Fitting a helical minibinder to a Rieske domain

How can a pair of helices grip a surface that mixes acidic side chains, aromatic rings and exposed loop backbone? Acids call for positive charge or hydrogen-bond donors, rings for close packing, and backbone for well-aimed polar groups. This is the problem posed by our target, a Rieske domain-containing protein from Neopterygii.

Target sequence: HFAPERASWRLIGPVTGLSTQRCRLVYSSLGHSADVCLFYVKDEFFAMDARCAHSGGPLCEGDIEEADGVLQVFCPWHDYDFDLRTGRSGTSLQQKVHEVKLEDGSVYVKHASRLSLRPFPVDPKS

Starting binder, 87 residues: PMTVKDAIERLEEAMKDFKEEVSREELSLEERREVLKKNMEEYDKIVDEQHEVFREYGASLESKKEFKKGMREYLEKQQALIKKYIQ

Predicted structure:
């Protein structure tokens, strides 16, 4: 049995609070493999899967740089980089990105799971 | 144990090999993608081994920065060759 989840706009929090850090881990109700990095760079929010497409490294701990107008995050494990807007890498890797919108002073991310700034409780049985 | 200098030399050798192999005019696009795949595997091996040395024997901040610079230089060259020969 699998109940399909449709991607929908998930409220993350107020812009004023979320714009205080360059990167923030947002937890997914589906577990850490679906967690999201929410970036705030140059007055814009970006969202992508928190685990690097290569080997699962923590992108929220990565360096963020700009080259030729492209904002990138570098995975701290193997230094592979991903465009914050598209998730594309110059090394043929692709990171999944998620749509972000600002509405009435709040940040929303389009995602197939519930998202929270706090970890979800771990089920004692699966 | 392998030093950071040794690991960077291995990266430089792997890049020299990648450049020579990926640029052969007789290769199809599919063959060039296979060359890239093997090159990424060799890169990952070198990086994983150096990180294991860091974990097992410790590493100064300076050593970590030196190796990170080596990785960055490698990947910049790799990306340029991908753009030129593989797209």

All structures and binding effects here are model predictions, not experimental findings.

At the start, the binder's helix 2 lies against the target's His54, Trp77, His78 and Tyr80. Helix 3 meets the target's acids Asp63, Glu65, Asp79 and Asp81 and extends to its Gly90 and Thr91. Each round makes replacements in the binder and compares the result with the reference, the best design so far.

Round 1. Binder Asp44, in helix 2, hydrogen-bonds to target His54 and Tyr80 and rests against His78. What does p.Asp44Gln do to binding?

Prediction: It impairs binding. Gln44 lies against both histidines but hydrogen-bonds to target Ser55 instead. The longer side chain may overshoot the original partners.

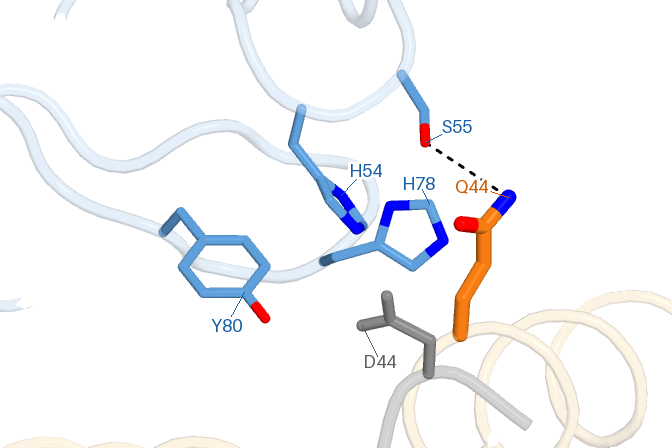
The p.Asp44Gln replacement beside target His54, Ser55, His78 and Tyr80, with the old side chain gray, the new one orange and target residues blue. The close-ups each come from a single predicted structure, whose polar contacts are dashed; the discussion ignores those that don't recur across predictions.

Round 2. In helix 3, binder Lys68 forms salt bridges with target Asp63 and Asp79, while Gln78 grazes Thr91. Would p.Lys68Asn + p.Gln78His raise or lower binding?

Prediction: Lower it, most likely. Asn68 has no lasting contact, and the binder's new His78 still only grazes Thr91. The lost charge pairing is the likelier cause, though the replacements are not separated.

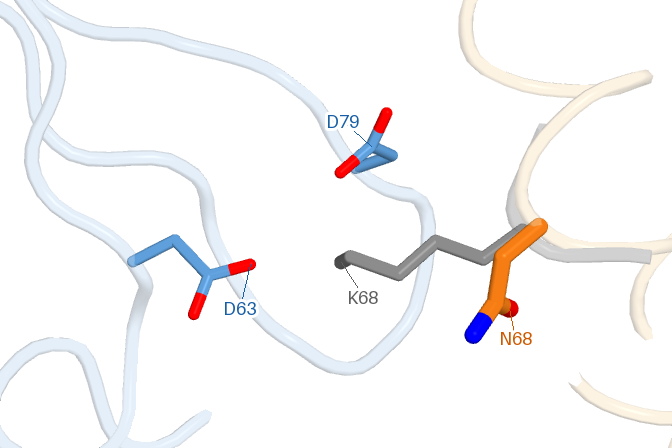
The p.Lys68Asn replacement with target Asp63 and Asp79.

Round 3. Along with those same residues, consider binder Ile82, which rests on target Thr91. Does binding survive p.Lys68Arg + p.Gln78Val + p.Ile82Leu intact?

Prediction: No, it weakens greatly, and no reliable bound arrangement emerges. Keeping a positive charge at 68 is not enough in this combination, but no single replacement can be blamed.

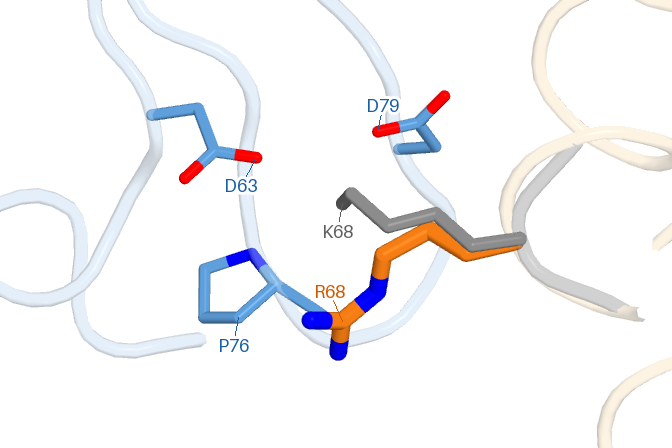
The p.Lys68Arg replacement, overlaid on the earlier pose, near target Asp63, Pro76 and Asp79.

Round 4. Binder Asp44 bonds to target His54 and Tyr80, His51 packs against Trp77, and Gln79 bonds to Asp81 and touches Gly90. What does p.Asp44Asn + p.His51Phe + p.Gln79His do?

Prediction: It severely impairs binding. The binder's placement becomes uncertain, leaving no contacts to interpret. Altering polar groups on both helices together may be too disruptive.

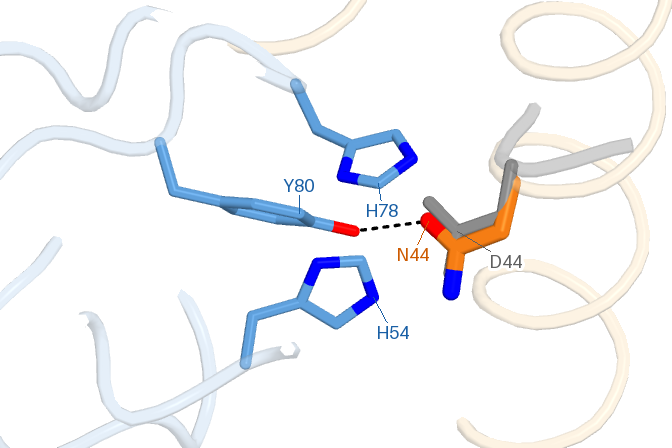
The p.Asp44Asn replacement with target His54, His78 and Tyr80.

Round 5. Binder Arg72, in helix 3, pairs with target Glu65 and Asp79 and lies on Phe74, while Asp44 holds His54 and Tyr80. Would p.Asp44Asn + p.Arg72Lys raise or lower binding?

Prediction: Lower it sharply, with no trustworthy complex. Lysine lacks the flat, branched tip that lets arginine span acids and cover a ring. Yet Asn44 also appears in round 4, so either replacement could be responsible.

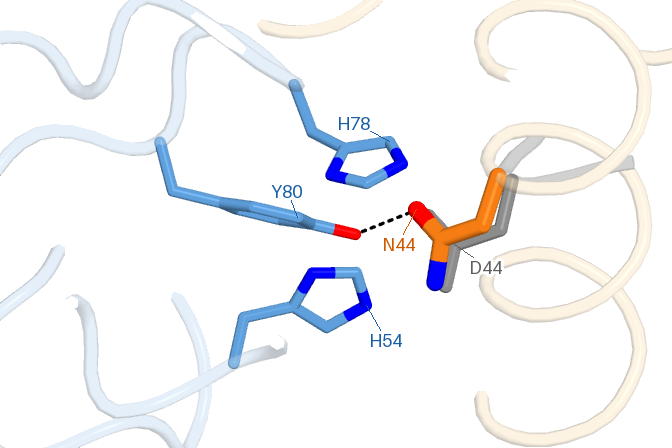
The p.Asp44Asn replacement amid target His54, His78 and Tyr80.

Round 6. Binder Asp44 sits among target His54, His78 and Tyr80, and His51, further along helix 2, leans on Trp77. Does binding survive p.Asp44Thr + p.His51Lys intact?

Prediction: Yes, and it improves, so this pair enters the reference. Thr44 gives up the Tyr80 bond but keeps the one to His54 and packs against both histidines. Lys51 still touches Trp77 and adds hydrogen bonds to the backbone of Pro76 and Trp77, while binder Arg72 settles against Asp79. Threonine's compact shape and lysine's reach toward backbone carbonyls may both help.

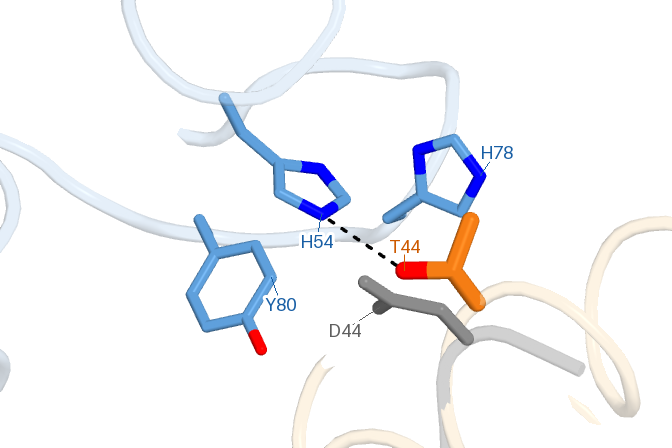
The p.Asp44Thr replacement with target His54, His78 and Tyr80.

Round 7. Late in helix 3, binder Gln79 bonds to target Asp81 and touches Gly90, and Ile82 meets Thr91. What does p.Gln79Met + p.Ile82Val do to binding?

Prediction: It greatly impairs binding, and the model cannot place the binder with confidence. Methionine cannot donate a side-chain hydrogen bond to Asp81, a plausible cost, although this round cannot separate it from the change at 82.

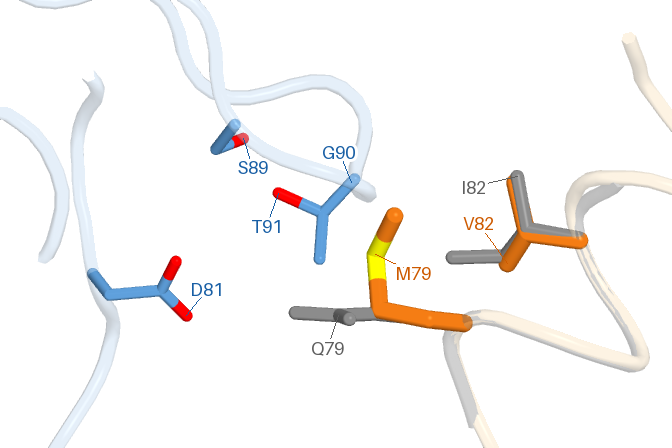
The p.Gln79Met + p.Ile82Val replacements, overlaid on the earlier pose, near target Asp81, Gly90 and Thr91.

Round 8. Binder Met40, in helix 2, packs against target Tyr80 and Leu93, and Thr44 against His54 and His78. Would p.Met40Arg + p.Thr44Asp raise or lower binding?

Prediction: Lower it substantially. Arg40 keeps Leu93 and bonds to the Thr91 backbone but leaves Tyr80. Asp44 bonds to His54 without packing against it. Both changes trade packing for charge, which may suit this ring-lined patch poorly.

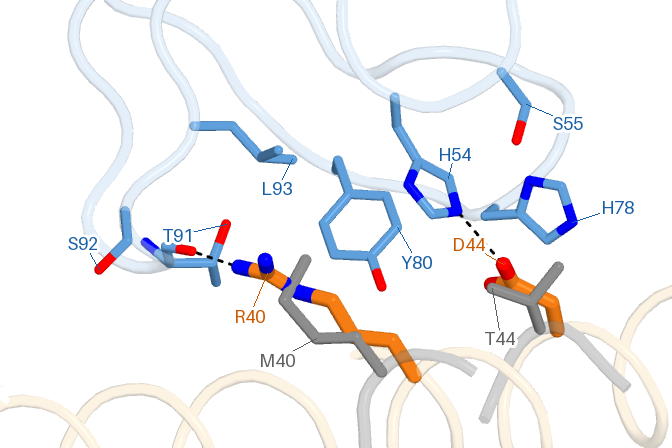
The p.Met40Arg + p.Thr44Asp replacements near target His54, His78, Tyr80, Thr91 and Leu93.

Round 9. Binder Met40 covers target Tyr80 and Leu93, Asp48 bonds to His78, and Arg72 engages Glu65, Phe74 and Asp79. Does binding survive p.Met40Val + p.Asp48Tyr + p.Arg72Asn intact?

Prediction: No, it weakens greatly. The binder adopts another pose, with Val40 on target Pro14 and Gly17, Tyr48 brushing Leu11, and Asn72 without a steady partner. Removing several anchors together probably releases the original site.

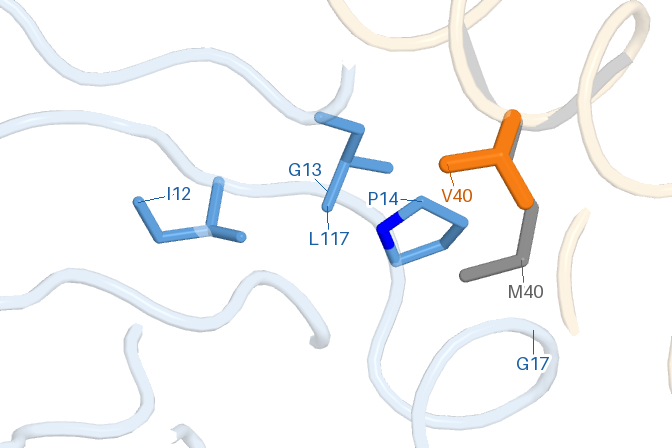
The p.Met40Val replacement near target Pro14 and Gly17, with the old binder overlaid on the new pose.

Round 10. Binder Lys37 and Arg55 in helix 2, and Leu61 in helix 3, make no lasting contact with the target. What does p.Lys37Glu + p.Arg55Lys + p.Leu61Glu do?

Prediction: It enhances binding, and all three are carried forward. The new residues also stay clear of the target. Elsewhere, binder Met71 gains packing on target His78, and Lys68 loses its bridge to Asp79. These contacts do not readily explain the gain, which may be indirect.

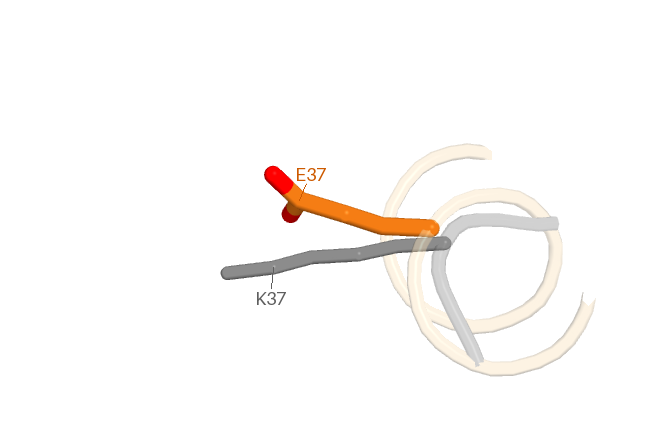
The p.Lys37Glu replacement, with no target residue near enough to draw.

Round 11. Binder Met71, in helix 3, now rests on target His78. Would p.Met71Gln raise or lower binding?

Prediction: Neither; binding is about the same, and the reference stays. Gln71 only skims target Trp77, His78 and Asp79, suggesting that methionine's packing here contributes little.

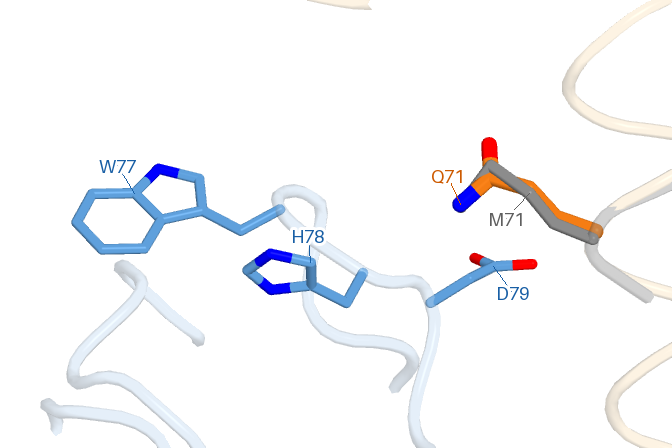
The p.Met71Gln replacement with target Trp77, His78 and Asp79.

Round 12. Binder Lys68 pairs with target Asp63, Met71 touches His78, and Arg72 holds Glu65, Phe74 and Asp79. Does binding survive p.Lys68Pro + p.Met71Glu + p.Arg72Leu intact?

Prediction: No, it falls steeply, and no credible docking remains. The set removes positive charges and adds a negative one opposite an acidic patch, while proline may distort helix 3. Any of these could contribute.

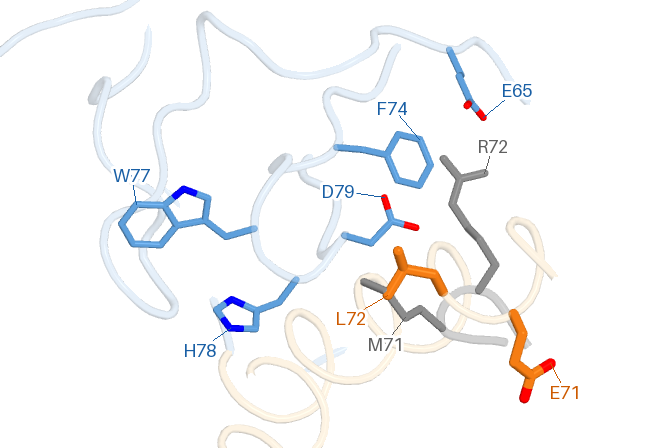
The p.Met71Glu and p.Arg72Leu replacements, overlaid on the earlier pose, near target Glu65, Phe74, His78 and Asp79.

Round 13. In the current reference, binder Lys51 simply packs against target Trp77. What does p.Lys51Glu do to binding?

Prediction: It leaves binding essentially unchanged, so Lys51 stays. Glu51 has no steady partner, and binder Lys68 switches from target Asp63 to Asp79. Position 51 seems dispensable here, hinting that Thr44 mattered more in round 6, though the background has changed.

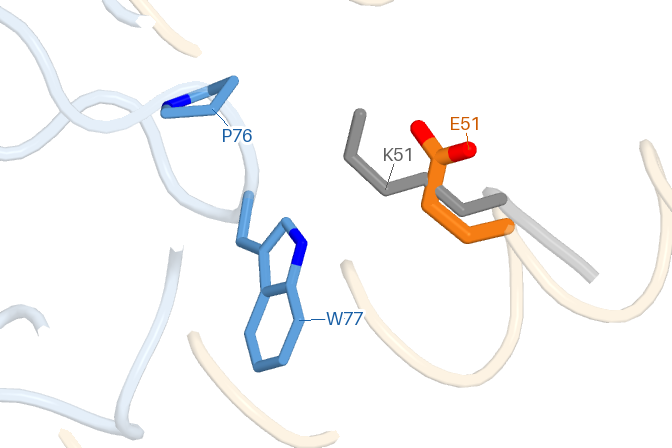
The p.Lys51Glu replacement with target Pro76 and Trp77.

Round 14. Binder Thr44 bonds to target His54 and, like Val47 a turn away, packs against His78. Would p.Thr44Gln + p.Val47Leu raise or lower binding?

Prediction: Lower it markedly, leaving the binder with no dependable position. Both side chains grow and may crowd the histidines. That fits round 1, but Leu47 is never tested alone.

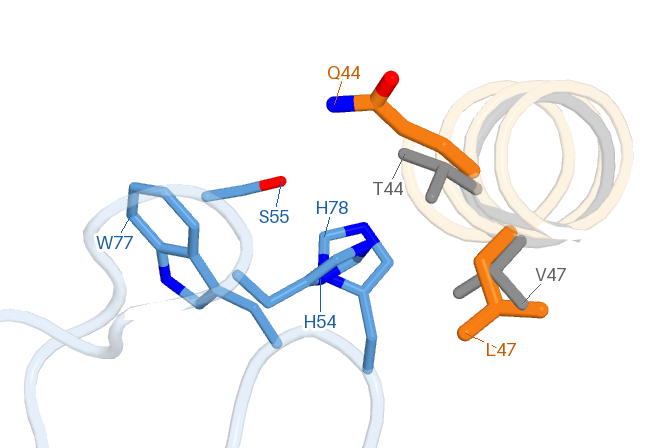
The p.Thr44Gln + p.Val47Leu replacements, overlaid on the earlier pose, near target His54, Ser55, Trp77 and His78.

Round 15. Binder Asp48, in helix 2, hydrogen-bonds to target His78. Does binding survive p.Asp48Tyr intact?

Prediction: Yes, at about the same strength, but in a different pose where Tyr48 brushes target Leu11. The reference stays. A similar result in another pose does not show that the original interface tolerates tyrosine.

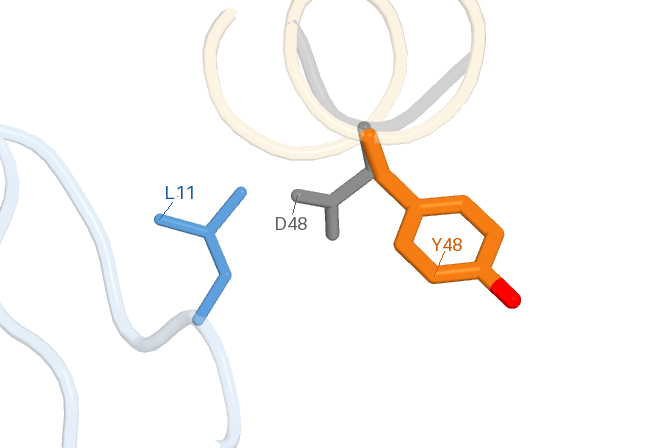
The p.Asp48Tyr replacement near target Leu11, with the old binder overlaid on the new pose.

Round 16. Binder Leu36, in helix 2, grazes target Ser92, and Gln79 currently just packs against Gly90. What does p.Leu36His + p.Gln79Tyr do?

Prediction: It leaves binding about level, and neither is kept. His36 packs on target Thr91 and bonds to the side chain and backbone of Ser92. Tyr79 bonds to Asp81 and lies against Tyr80, Gly90 and Thr91. Binder Met40 gains His54 and Thr91, Lys68 regains Asp79, and Met71 loses His78. The cost of burying polar groups may offset the richer contacts.

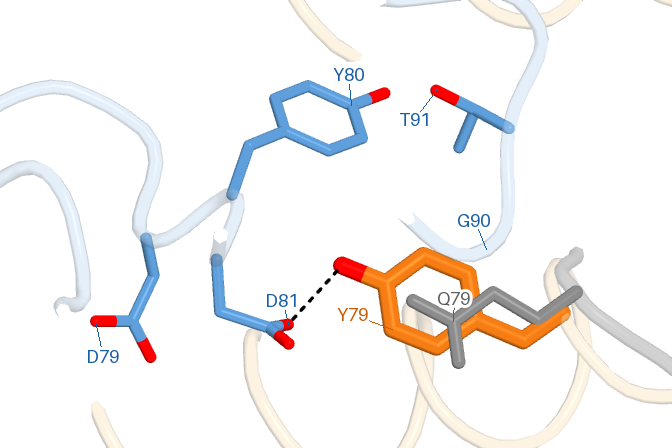
The p.Gln79Tyr replacement with target Tyr80, Asp81, Gly90 and Thr91.

Round 17. Return to binder Asp48 and its hydrogen bond with target His78. Would p.Asp48Ser raise or lower binding?

Prediction: Neither, most likely, and the reference stands. The pose shifts again, with Ser48 just reaching target Leu11. Since small and large replacements both do this, Asp48 probably helps specify where the binder sits.

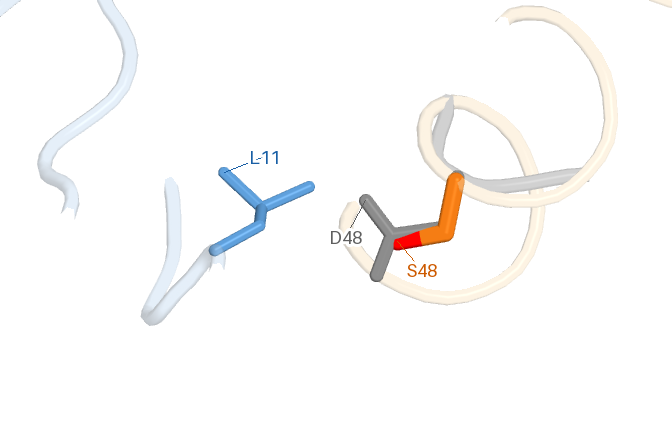
The p.Asp48Ser replacement near target Leu11, with the old binder overlaid on the new pose.

Round 18. Binder Ile82, near the end of helix 3, packs against target Thr91. Does binding survive p.Ile82Val intact?

Prediction: Yes, and it improves, giving a new reference. Val82 only lightly touches target Gly90 and Thr91, while binder Met40 gains packing on Thr91. A smaller side chain may let this loop settle against the binder. It also points to Met79 as the likelier liability in round 7, although the background differs.

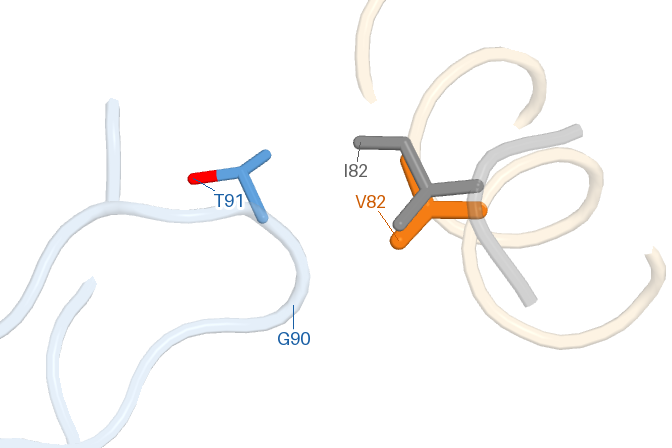
The p.Ile82Val replacement with target Gly90 and Thr91.

The best design overall carries p.Lys37Glu + p.Asp44Thr + p.His51Lys + p.Arg55Lys + p.Leu61Glu + p.Ile82Val. It is predicted to bind far better than the starting design, with a confidently modelled interface.

Final binder: PMTVKDAIERLEEAMKDFKEEVSREELSLEERREVLEKNMEEYTKIVDEQKEVFKEYGASEESKKEFKKGMREYLEKQQALVKKYIQ

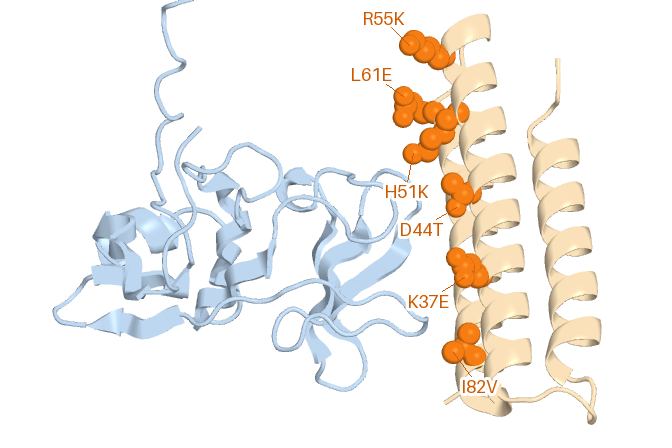
The whole final complex, with the target pale blue, the binder pale orange and side chains that differ from the start as orange spheres.

What does this target want from a binder? On helix 2, the predictions favor close packing with a few well-placed hydrogen bonds. Nonpolar Met40 covers target Tyr80, Thr91 and Leu93. Compact Thr44 bonds to His54 and joins Val47 against His78, while Asp48 bonds to that histidine and appears to fix the pose. Tyr43, never varied, bonds to the His78 backbone and packs on Tyr80.

On helix 3, they favor positive charge opposite the acids, with Lys68 at target Asp63 and Arg72 across Glu65, Asp79 and Phe74. Leu75, also never varied, packs against Asp79 and Tyr80. A hydrogen-bond donor at 79 suits Asp81, and valine is preferred to isoleucine at 82. In the final model, binder Gln78 also bonds to Tyr80 and Gln87 to the Thr91 backbone. Positions 51 and 71 appear more forgiving.

The predictions argue against amide side chains at 44, a charged residue at 40, and giving up Lys68 or Arg72, though most of that evidence comes from combined replacements. They also caution against replacing Asp48, which moves the binder, and against assuming that more contacts will raise predicted affinity.